Client: The target is an LLM class flavin-dependent oxidoreductase from Nocardia: MRDARPIALGWVHPESSCPDWDVARVRRLAERLGYRLVWAPEVGLIPLADQVRAAGADTVIAPTTEHFDFLTLNSVMSVADVEIVNPRVSFSRWATGSQPERDR

The starting design is a 90-residue minibinder: SRRYRFEIRLRDGSLVTITVEPLPENGAPPYFAFVDLDYEDLSAKIKFILDGDRIRIIVEYYDEDGNLIATVYIDIDENGNVTVEVEEAN

Predicted complex (target, then binder):
């Protein structure tokens, strides 16, 4: 049986000052959380949210929130959870309505 | 659109900061929130619940063992009025 783990999309902004370290810490978190990690291709050509859908990913993993602008992070959270390595923060995807869903 | 910043001192002395940023007028939802964690051994989970022009932000803080130590509820109504409620675990 090949890898049946859920898919996470790894995201490191191309302007990262420490890209190898950022890749390593995203990979480590993906392993700790039990995800099969795939990487977002080049940024700027395809919206990250569309890349999430194309990869079949439930989650995006990134080194810090500074790897997103607010609009990008907001759009990703419409389709996926976001896991941040440092500080260790989990963003649950957007919920709507008057009956809030508790942590699942 | 307003920017909000909340600094919350927990019973154990931890300082946690929540920043809520407005999005551009064509963004949906109209707000986004970040959490700054001052302590490397804390983790957080953030959920946003959107109801038209109103938003509820729920921030759960966990210790390094994964125990929930506090929950912060932030409600922002359509007029920008803010209510903050903190529940701490014993």
């Amino acid at each position: 049986m090949r890898d049946a783990r859920p898919i996470a999309l790894g995201w490191v902004h191309p302007e990262s000052s420490c890209p190898d370290w950022d890749v390593a810490r995203v990979r480590r978190l993906a392993e700790r959380l039990g995800y099969r990690l795939v990487w977002a291709p080049e940024v700027g050509l395809i919206p990250l949210a569309d890349q999430v859908r194309a990869a079949g990913a439930d989650t995006v993993i990134a080194p810090t929130t500074e790897h997103f602008d607010f609009l990008t992070l907001n759009s990703v959270m419409s389709v996926a959870d976001v896991e941040i390595v440092n500080p260790r923060v989990s963003f649950s995807r957007w919920a709507t309505g008057s009956q809030p869903e508790r942590d699942r | 659109s307003r920017r909000y910043r909340f600094e919350i001192r927990l019973r154990d002395g931890s300082l946690v900061t929540i920043t809520v940023e407005p999005l551009p007028e064509n963004g949906a939802p109209p707000y986004f929130a970040f959490v700054d964690l001052d302590y490397e051994d804390l983790s957080a989970k953030i959920k946003f619940i959107l109801d038209g022009d109103r938003i509820r932000i729920i921030v759960e803080y966990y210790d390094e063992d994964g125990n929930l130590i506090a929950t912060v509820y932030i409600d922002i109504d359509e007029n920008g009025n803010v209510t903050v409620e903190v529940e701490e675990a014993n």

How does it sit?

Consultant: All structures and binding effects here are computed from a model of the interface, not measured. The binder's fourth strand pairs with the target's backbone, A44, I46, F48 and L50 hydrogen-bonding along the stretch from target R88 to G97. Binder L23, F32 and F34 cover a helical target face bearing F70, L73, N74 and M77, while binder P29 rests on target W94.

Client: Would I49F in the binder leave binding unaffected?

Consultant: No, predicted binding drops. I49, on the fourth strand, only grazes target A95 and G97. Phenylalanine rests against target A95, and binder E85 gains a salt bridge to target R102, so the contacts don't explain the drop.

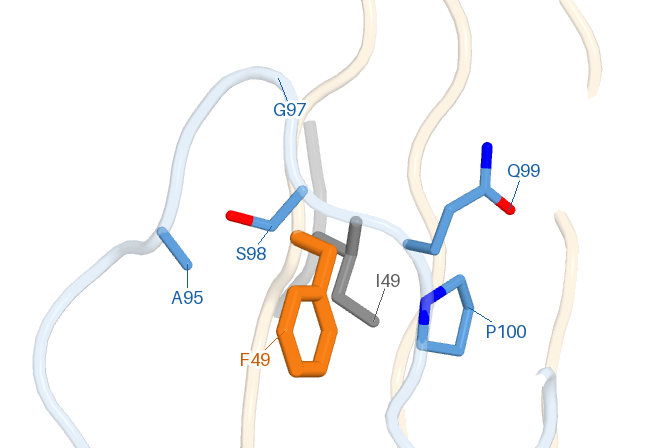
I49F beside target A95 and G97, with the old side chain gray, the new one orange and target residues blue. Here and below, any dashes link polar atoms that lie close in one sampled model; the text follows the consensus of the predictions, so the two can differ.

Client: Is F34E an improvement or a regression?

Consultant: A large predicted regression. F34, on the third strand, lies against target F70, while the mutant cannot be placed reliably. A charge probably suits this hydrophobic patch poorly.

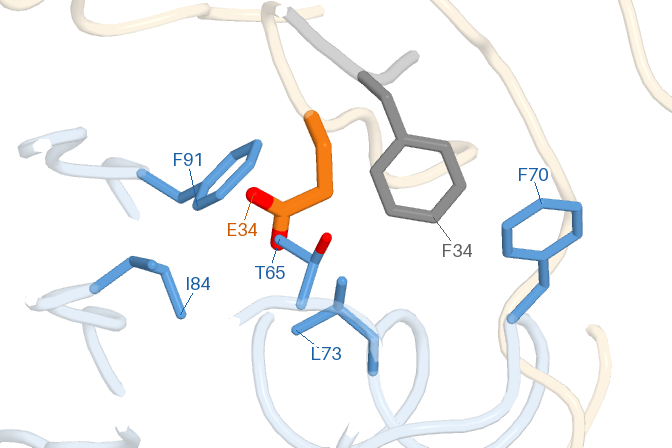
F34E laid onto the earlier design's pose, near target T65, F70 and F91.

Client: Should L23I/K45D count as a downgrade?

Consultant: Yes, a predicted downgrade. Loop residue 23 keeps target N74 but loses F70, and aspartate at strand position 45 hardly reaches target S90, where lysine rests. Either substitution could be responsible.

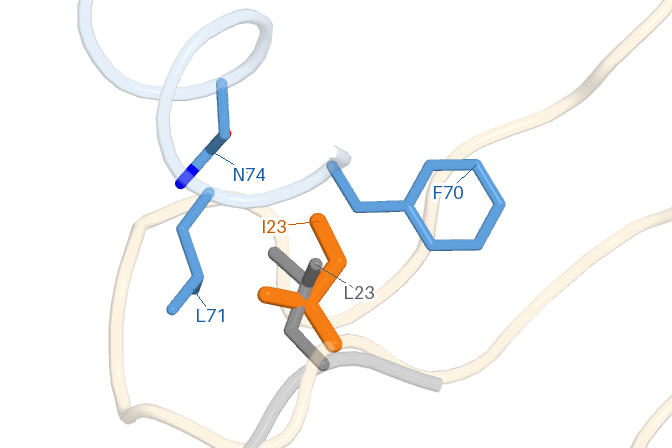
L23I near target F70, L71 and N74.

Client: Is F34M/K45R bad news for binding?

Consultant: No, the prediction is good news, and this becomes the best design so far. Methionine trades target F70 for T65. Arginine keeps target S90, adding a salt bridge to its E83 and a hydrogen bond to its S92, as a broad guanidinium group can. Binder E85 also pairs with target R102. Both substitutions carry forward, though neither can be credited alone.

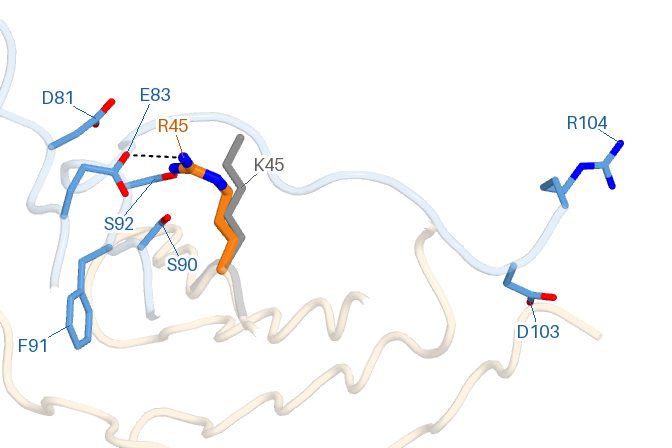
K45R with target E83, S90 and S92.

Client: Does E21L/A44Q leave that design's binding unchanged?

Consultant: No, computed binding falls sharply. On the second strand, leucine turns a glancing contact with target F70 into packing, and Q44 keeps its backbone bonds while meeting target V89. However, binder L37 leaves target P87 and binder E85 loses target R102, which may outweigh those gains.

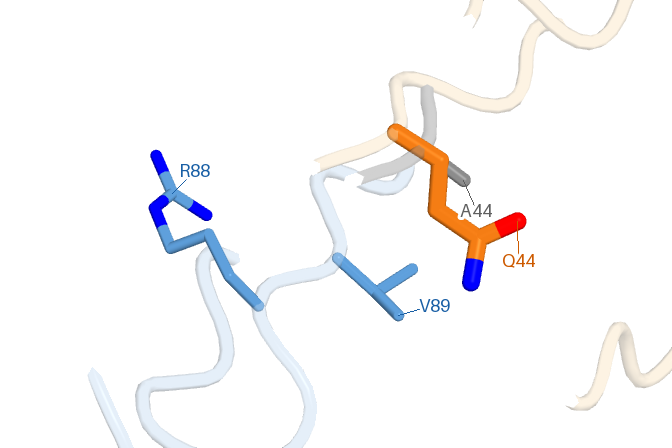
A44Q beside target R88 and V89.

Client: Does L23Y improve on the best design so far, or regress?

Consultant: It regresses badly in the model. Leucine touches target F70, whereas tyrosine finds no lasting partner, perhaps being too bulky. Binder P30 gains target W94, but binder R45 loses its salt bridge.

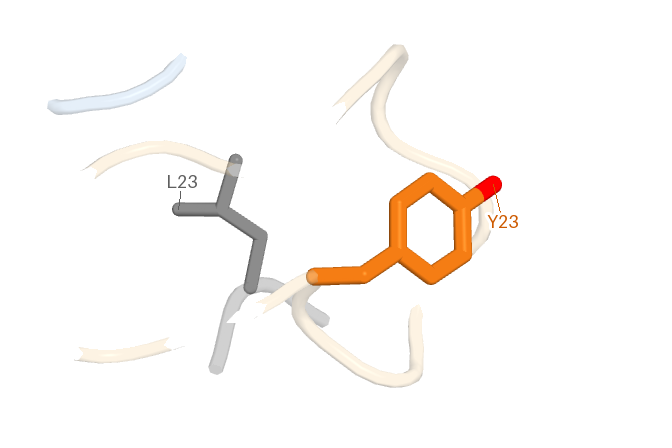
L23Y with the old binder laid onto the new pose and no target residue close enough to draw.

Client: Is F48L a downgrade?

Consultant: Yes, a large one by prediction. Leucine retains target W94 and the backbone bond to target A95 but loses target M77, and binder R45's salt bridge goes too. The aromatic ring apparently spans a gap that leucine cannot.

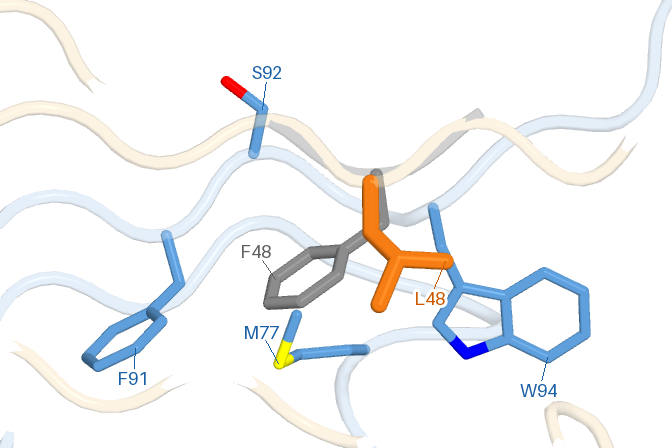
F48L near target M77 and W94.

Client: Does M34P/R45K spell trouble?

Consultant: Yes, predicted binding is far weaker. Proline still meets target T65, but lacks a backbone NH and may distort the strand. Lysine keeps target S90 without arginine's bonds to target E83 and S92. New contacts from binder P30 and Y31, to target W94 and F70 respectively, don't compensate.

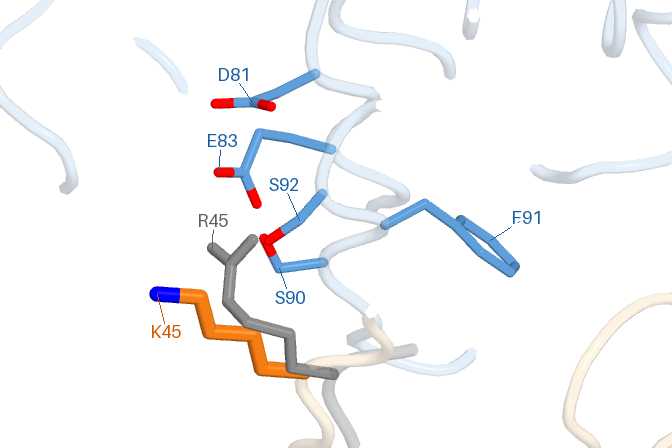
R45K with target E83, S90 and S92.

Client: Would binding stay the same with F32M/R45K?

Consultant: No, it is expected to drop steeply. F32, on the third strand, nestles among target F70, L73, M77 and F91. Methionine gains target N74 but loses both aromatic partners, which probably prefer a ring. Lysine again lacks arginine's polar bonds, so the cause may be shared.

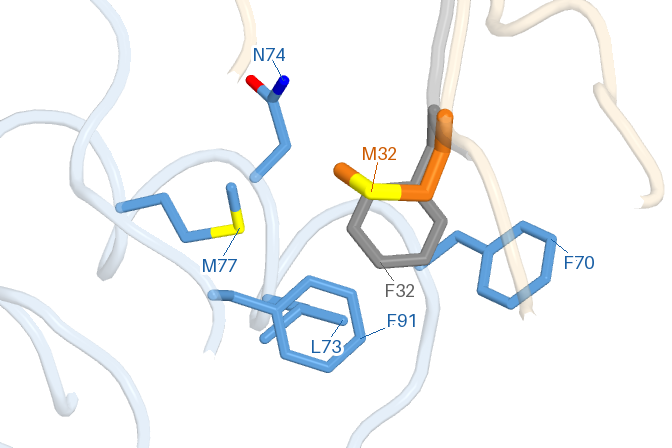
F32M among target F70, L73, N74, M77 and F91.

Client: Is F48I/I49K a step forward or back?

Consultant: A long step back in the model. I48 only brushes target M77 and W94, and the backbone bonds from binder positions 48 and 50 disappear. K49 exchanges target P100 for a salt bridge to target D103, while binder R56 approaches the like-charged target R104. This end of the strand seems to peel away.

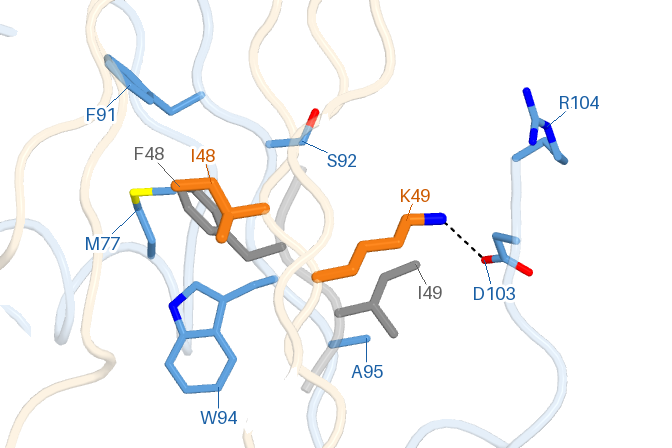
F48I/I49K near target M77, W94 and D103.

Client: Should I consider S43D/A44I a downgrade?

Consultant: Yes, a severe predicted downgrade. S43 leans on target R88, and A44 pairs with the backbone of target R88 and S90. The mutant has no dependable placement, so crowding by isoleucine is only a guess.

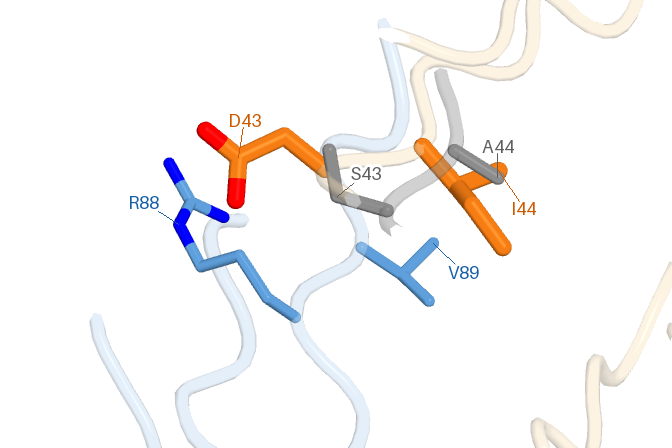
S43D/A44I beside target R88 and V89.

Client: Is I46S/Y73Q bad news?

Consultant: Yes, very bad for predicted binding. Serine preserves the backbone pairing and adds a hydrogen bond to target S90, but gives up isoleucine's hydrophobic contact with target V89 and F91. On the binder's sixth strand, Q73 loses tyrosine's hold on target R102. The salt bridges from binder R45 and E85 also vanish. Backbone pairing alone seems insufficient.

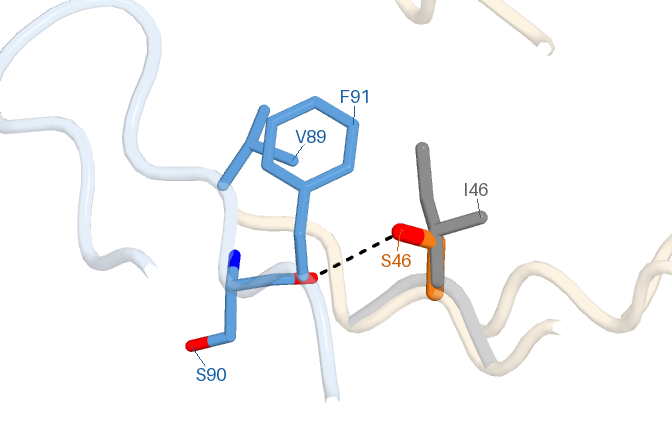
I46S with target V89, S90 and F91.

Client: Is it true that P29E makes no difference?

Consultant: No, modelled binding falls a long way. The loop proline lies on target W94, while glutamate holds no stable contact. That indole ring likely favors a nonpolar neighbor.

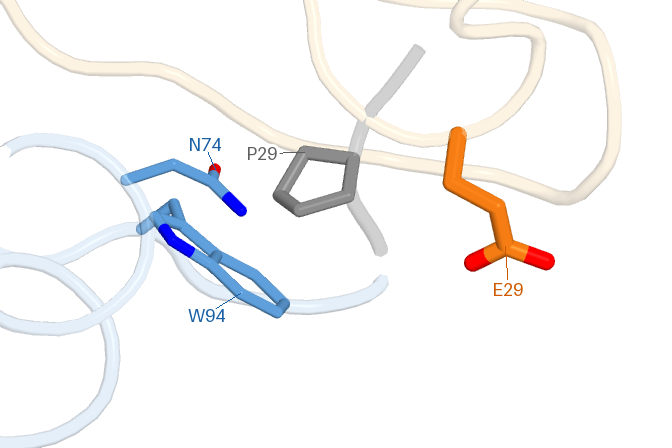
P29E near target N74 and W94.

Client: Is A28T/R45I an improvement or a regression?

Consultant: A large computed regression. Loop residue 28 goes from grazing target N74 to bonding with it through the backbone. I45 touches target S90 but cannot replace arginine's bonds to target E83 and S92, plausibly the greater cost. Binder Y73 and E85 also release target R102.

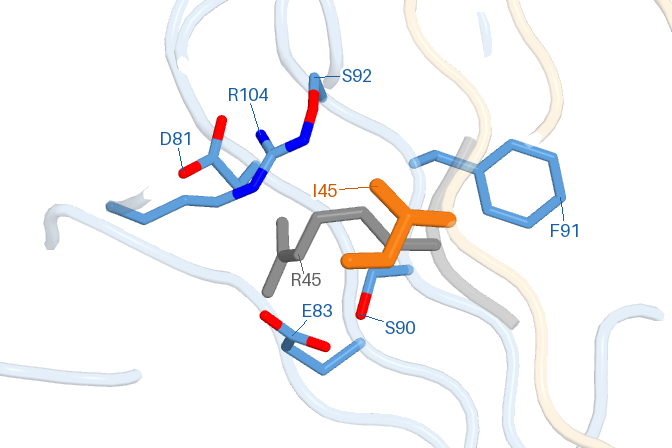
R45I with target E83, S90 and S92.

Client: Would G27W/L37K be a downgrade?

Consultant: No, essentially a lateral move in the prediction, and it isn't kept. Where loop residue G27 skims target L71, tryptophan covers target F70, L71 and N74. In another loop, K37 keeps target P87 but loses V89, and the contacts with target R102 go. Gains and losses may cancel.

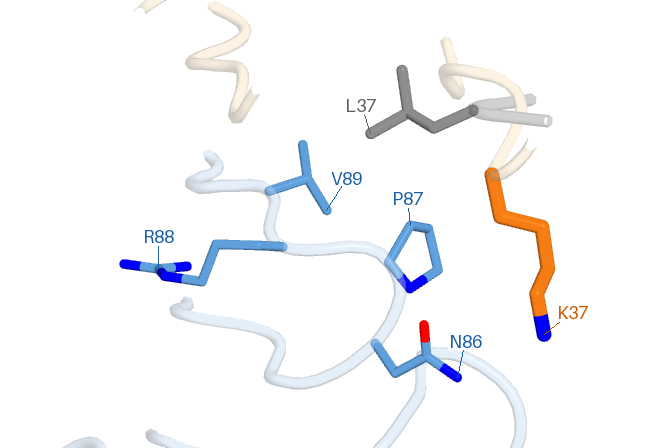
L37K beside target P87 and V89.

Client: Does P29V/R45K hurt binding?

Consultant: Yes, it is predicted to. Valine rests on target W94 as proline does, whereas lysine forfeits target E83 and S92, and binder E85 loses its salt bridge. That points toward position 45 without proving it.

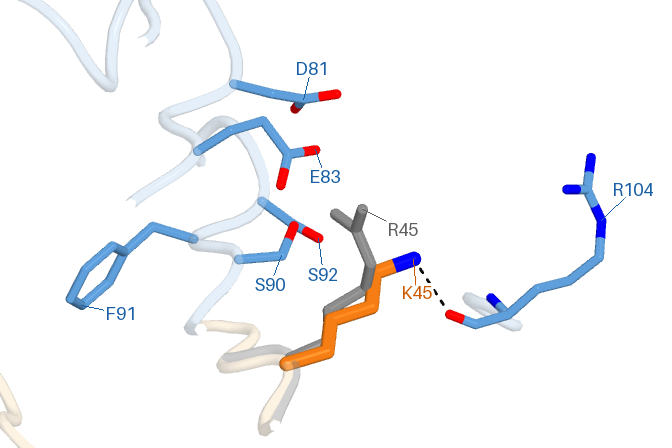
R45K near target D81, E83, S90 and S92.

Client: Would F48V leave binding as it is?

Consultant: No, expected binding drops. Valine keeps the backbone bond to target A95 but loses target M77 and W94. Binder A28 gains backbone hydrogen bonds to target N74 and W94, possibly explaining why this mutant suffers less than F48L.

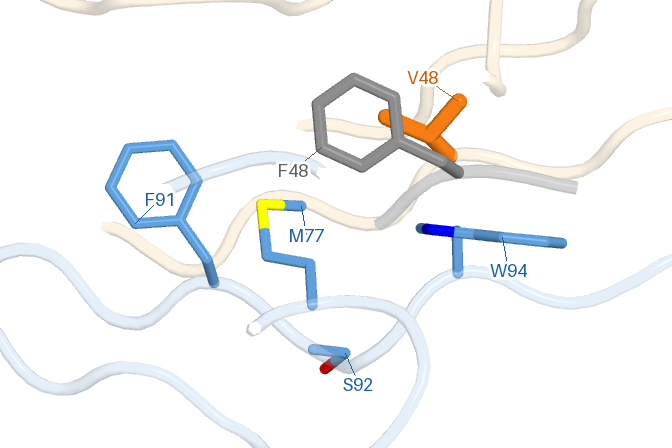
F48V near target M77, F91 and W94.

Client: Is P29L better or worse than the best design so far?

Consultant: Better by prediction, and it is kept. Leucine holds target W94 and also reaches N74, while binder A28 settles against the same tryptophan. The longer nonpolar side chain probably fills this space more fully, even though binder Y73 and E85 lose target R102.

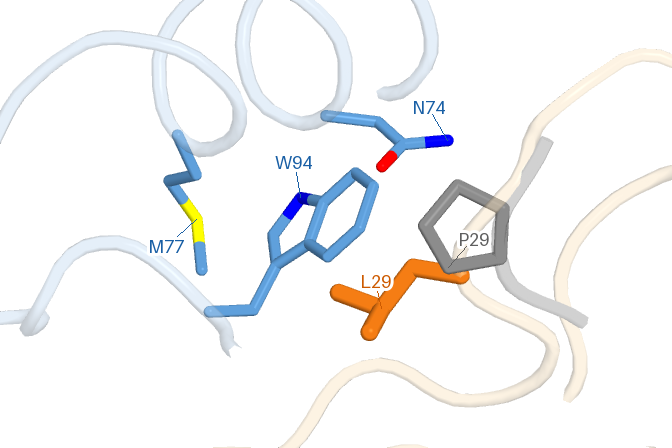
P29L with target N74, M77 and W94.

Client: Which design is best overall?

Consultant: The P29L/F34M/K45R mutant, with a confidently modelled interface and far better predicted binding than the start: SRRYRFEIRLRDGSLVTITVEPLPENGALPYFAMVDLDYEDLSARIKFILDGDRIRIIVEYYDEDGNLIATVYIDIDENGNVTVEVEEAN

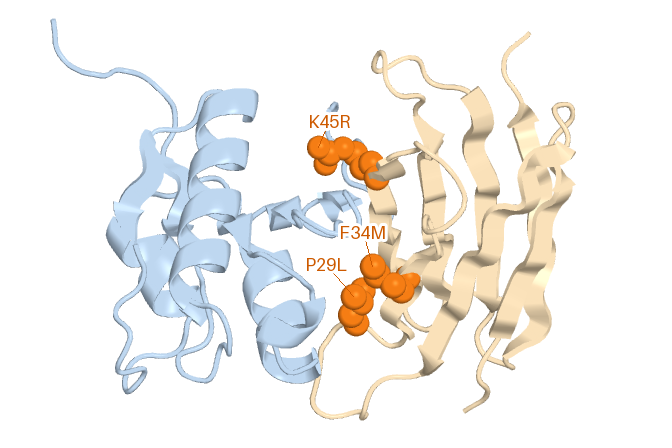
The whole final complex, target pale blue and binder pale orange, with the P29L/F34M/K45R side chains as orange spheres.

Client: What does this target want from a binder?

Consultant: The predictions favor a strand paired along target R88 to G97 through binder positions 44, 46, 48 and 50, supported by hydrophobic side chains. That means isoleucine at 46 against target V89 and F91, phenylalanine at 48 spanning target M77 and W94, and leucine at 50 on target W94. Arginine at 45 appears preferable for reaching target E83 and S92, although no mutant changes it alone.

Around that strand, they favor binder L23 on target F70, binder L29 against target N74 and W94, and binder F32 among target F70, L73 and F91. Position 34 accommodates phenylalanine or methionine. Contact with target R102 seems dispensable.

They argue against glutamate at binder positions 29 or 34, tyrosine at 23, and smaller aliphatic side chains at 48. Less certainly, since these come in paired substitutions, they also disfavor proline at 34, larger residues at 44 and serine at 46.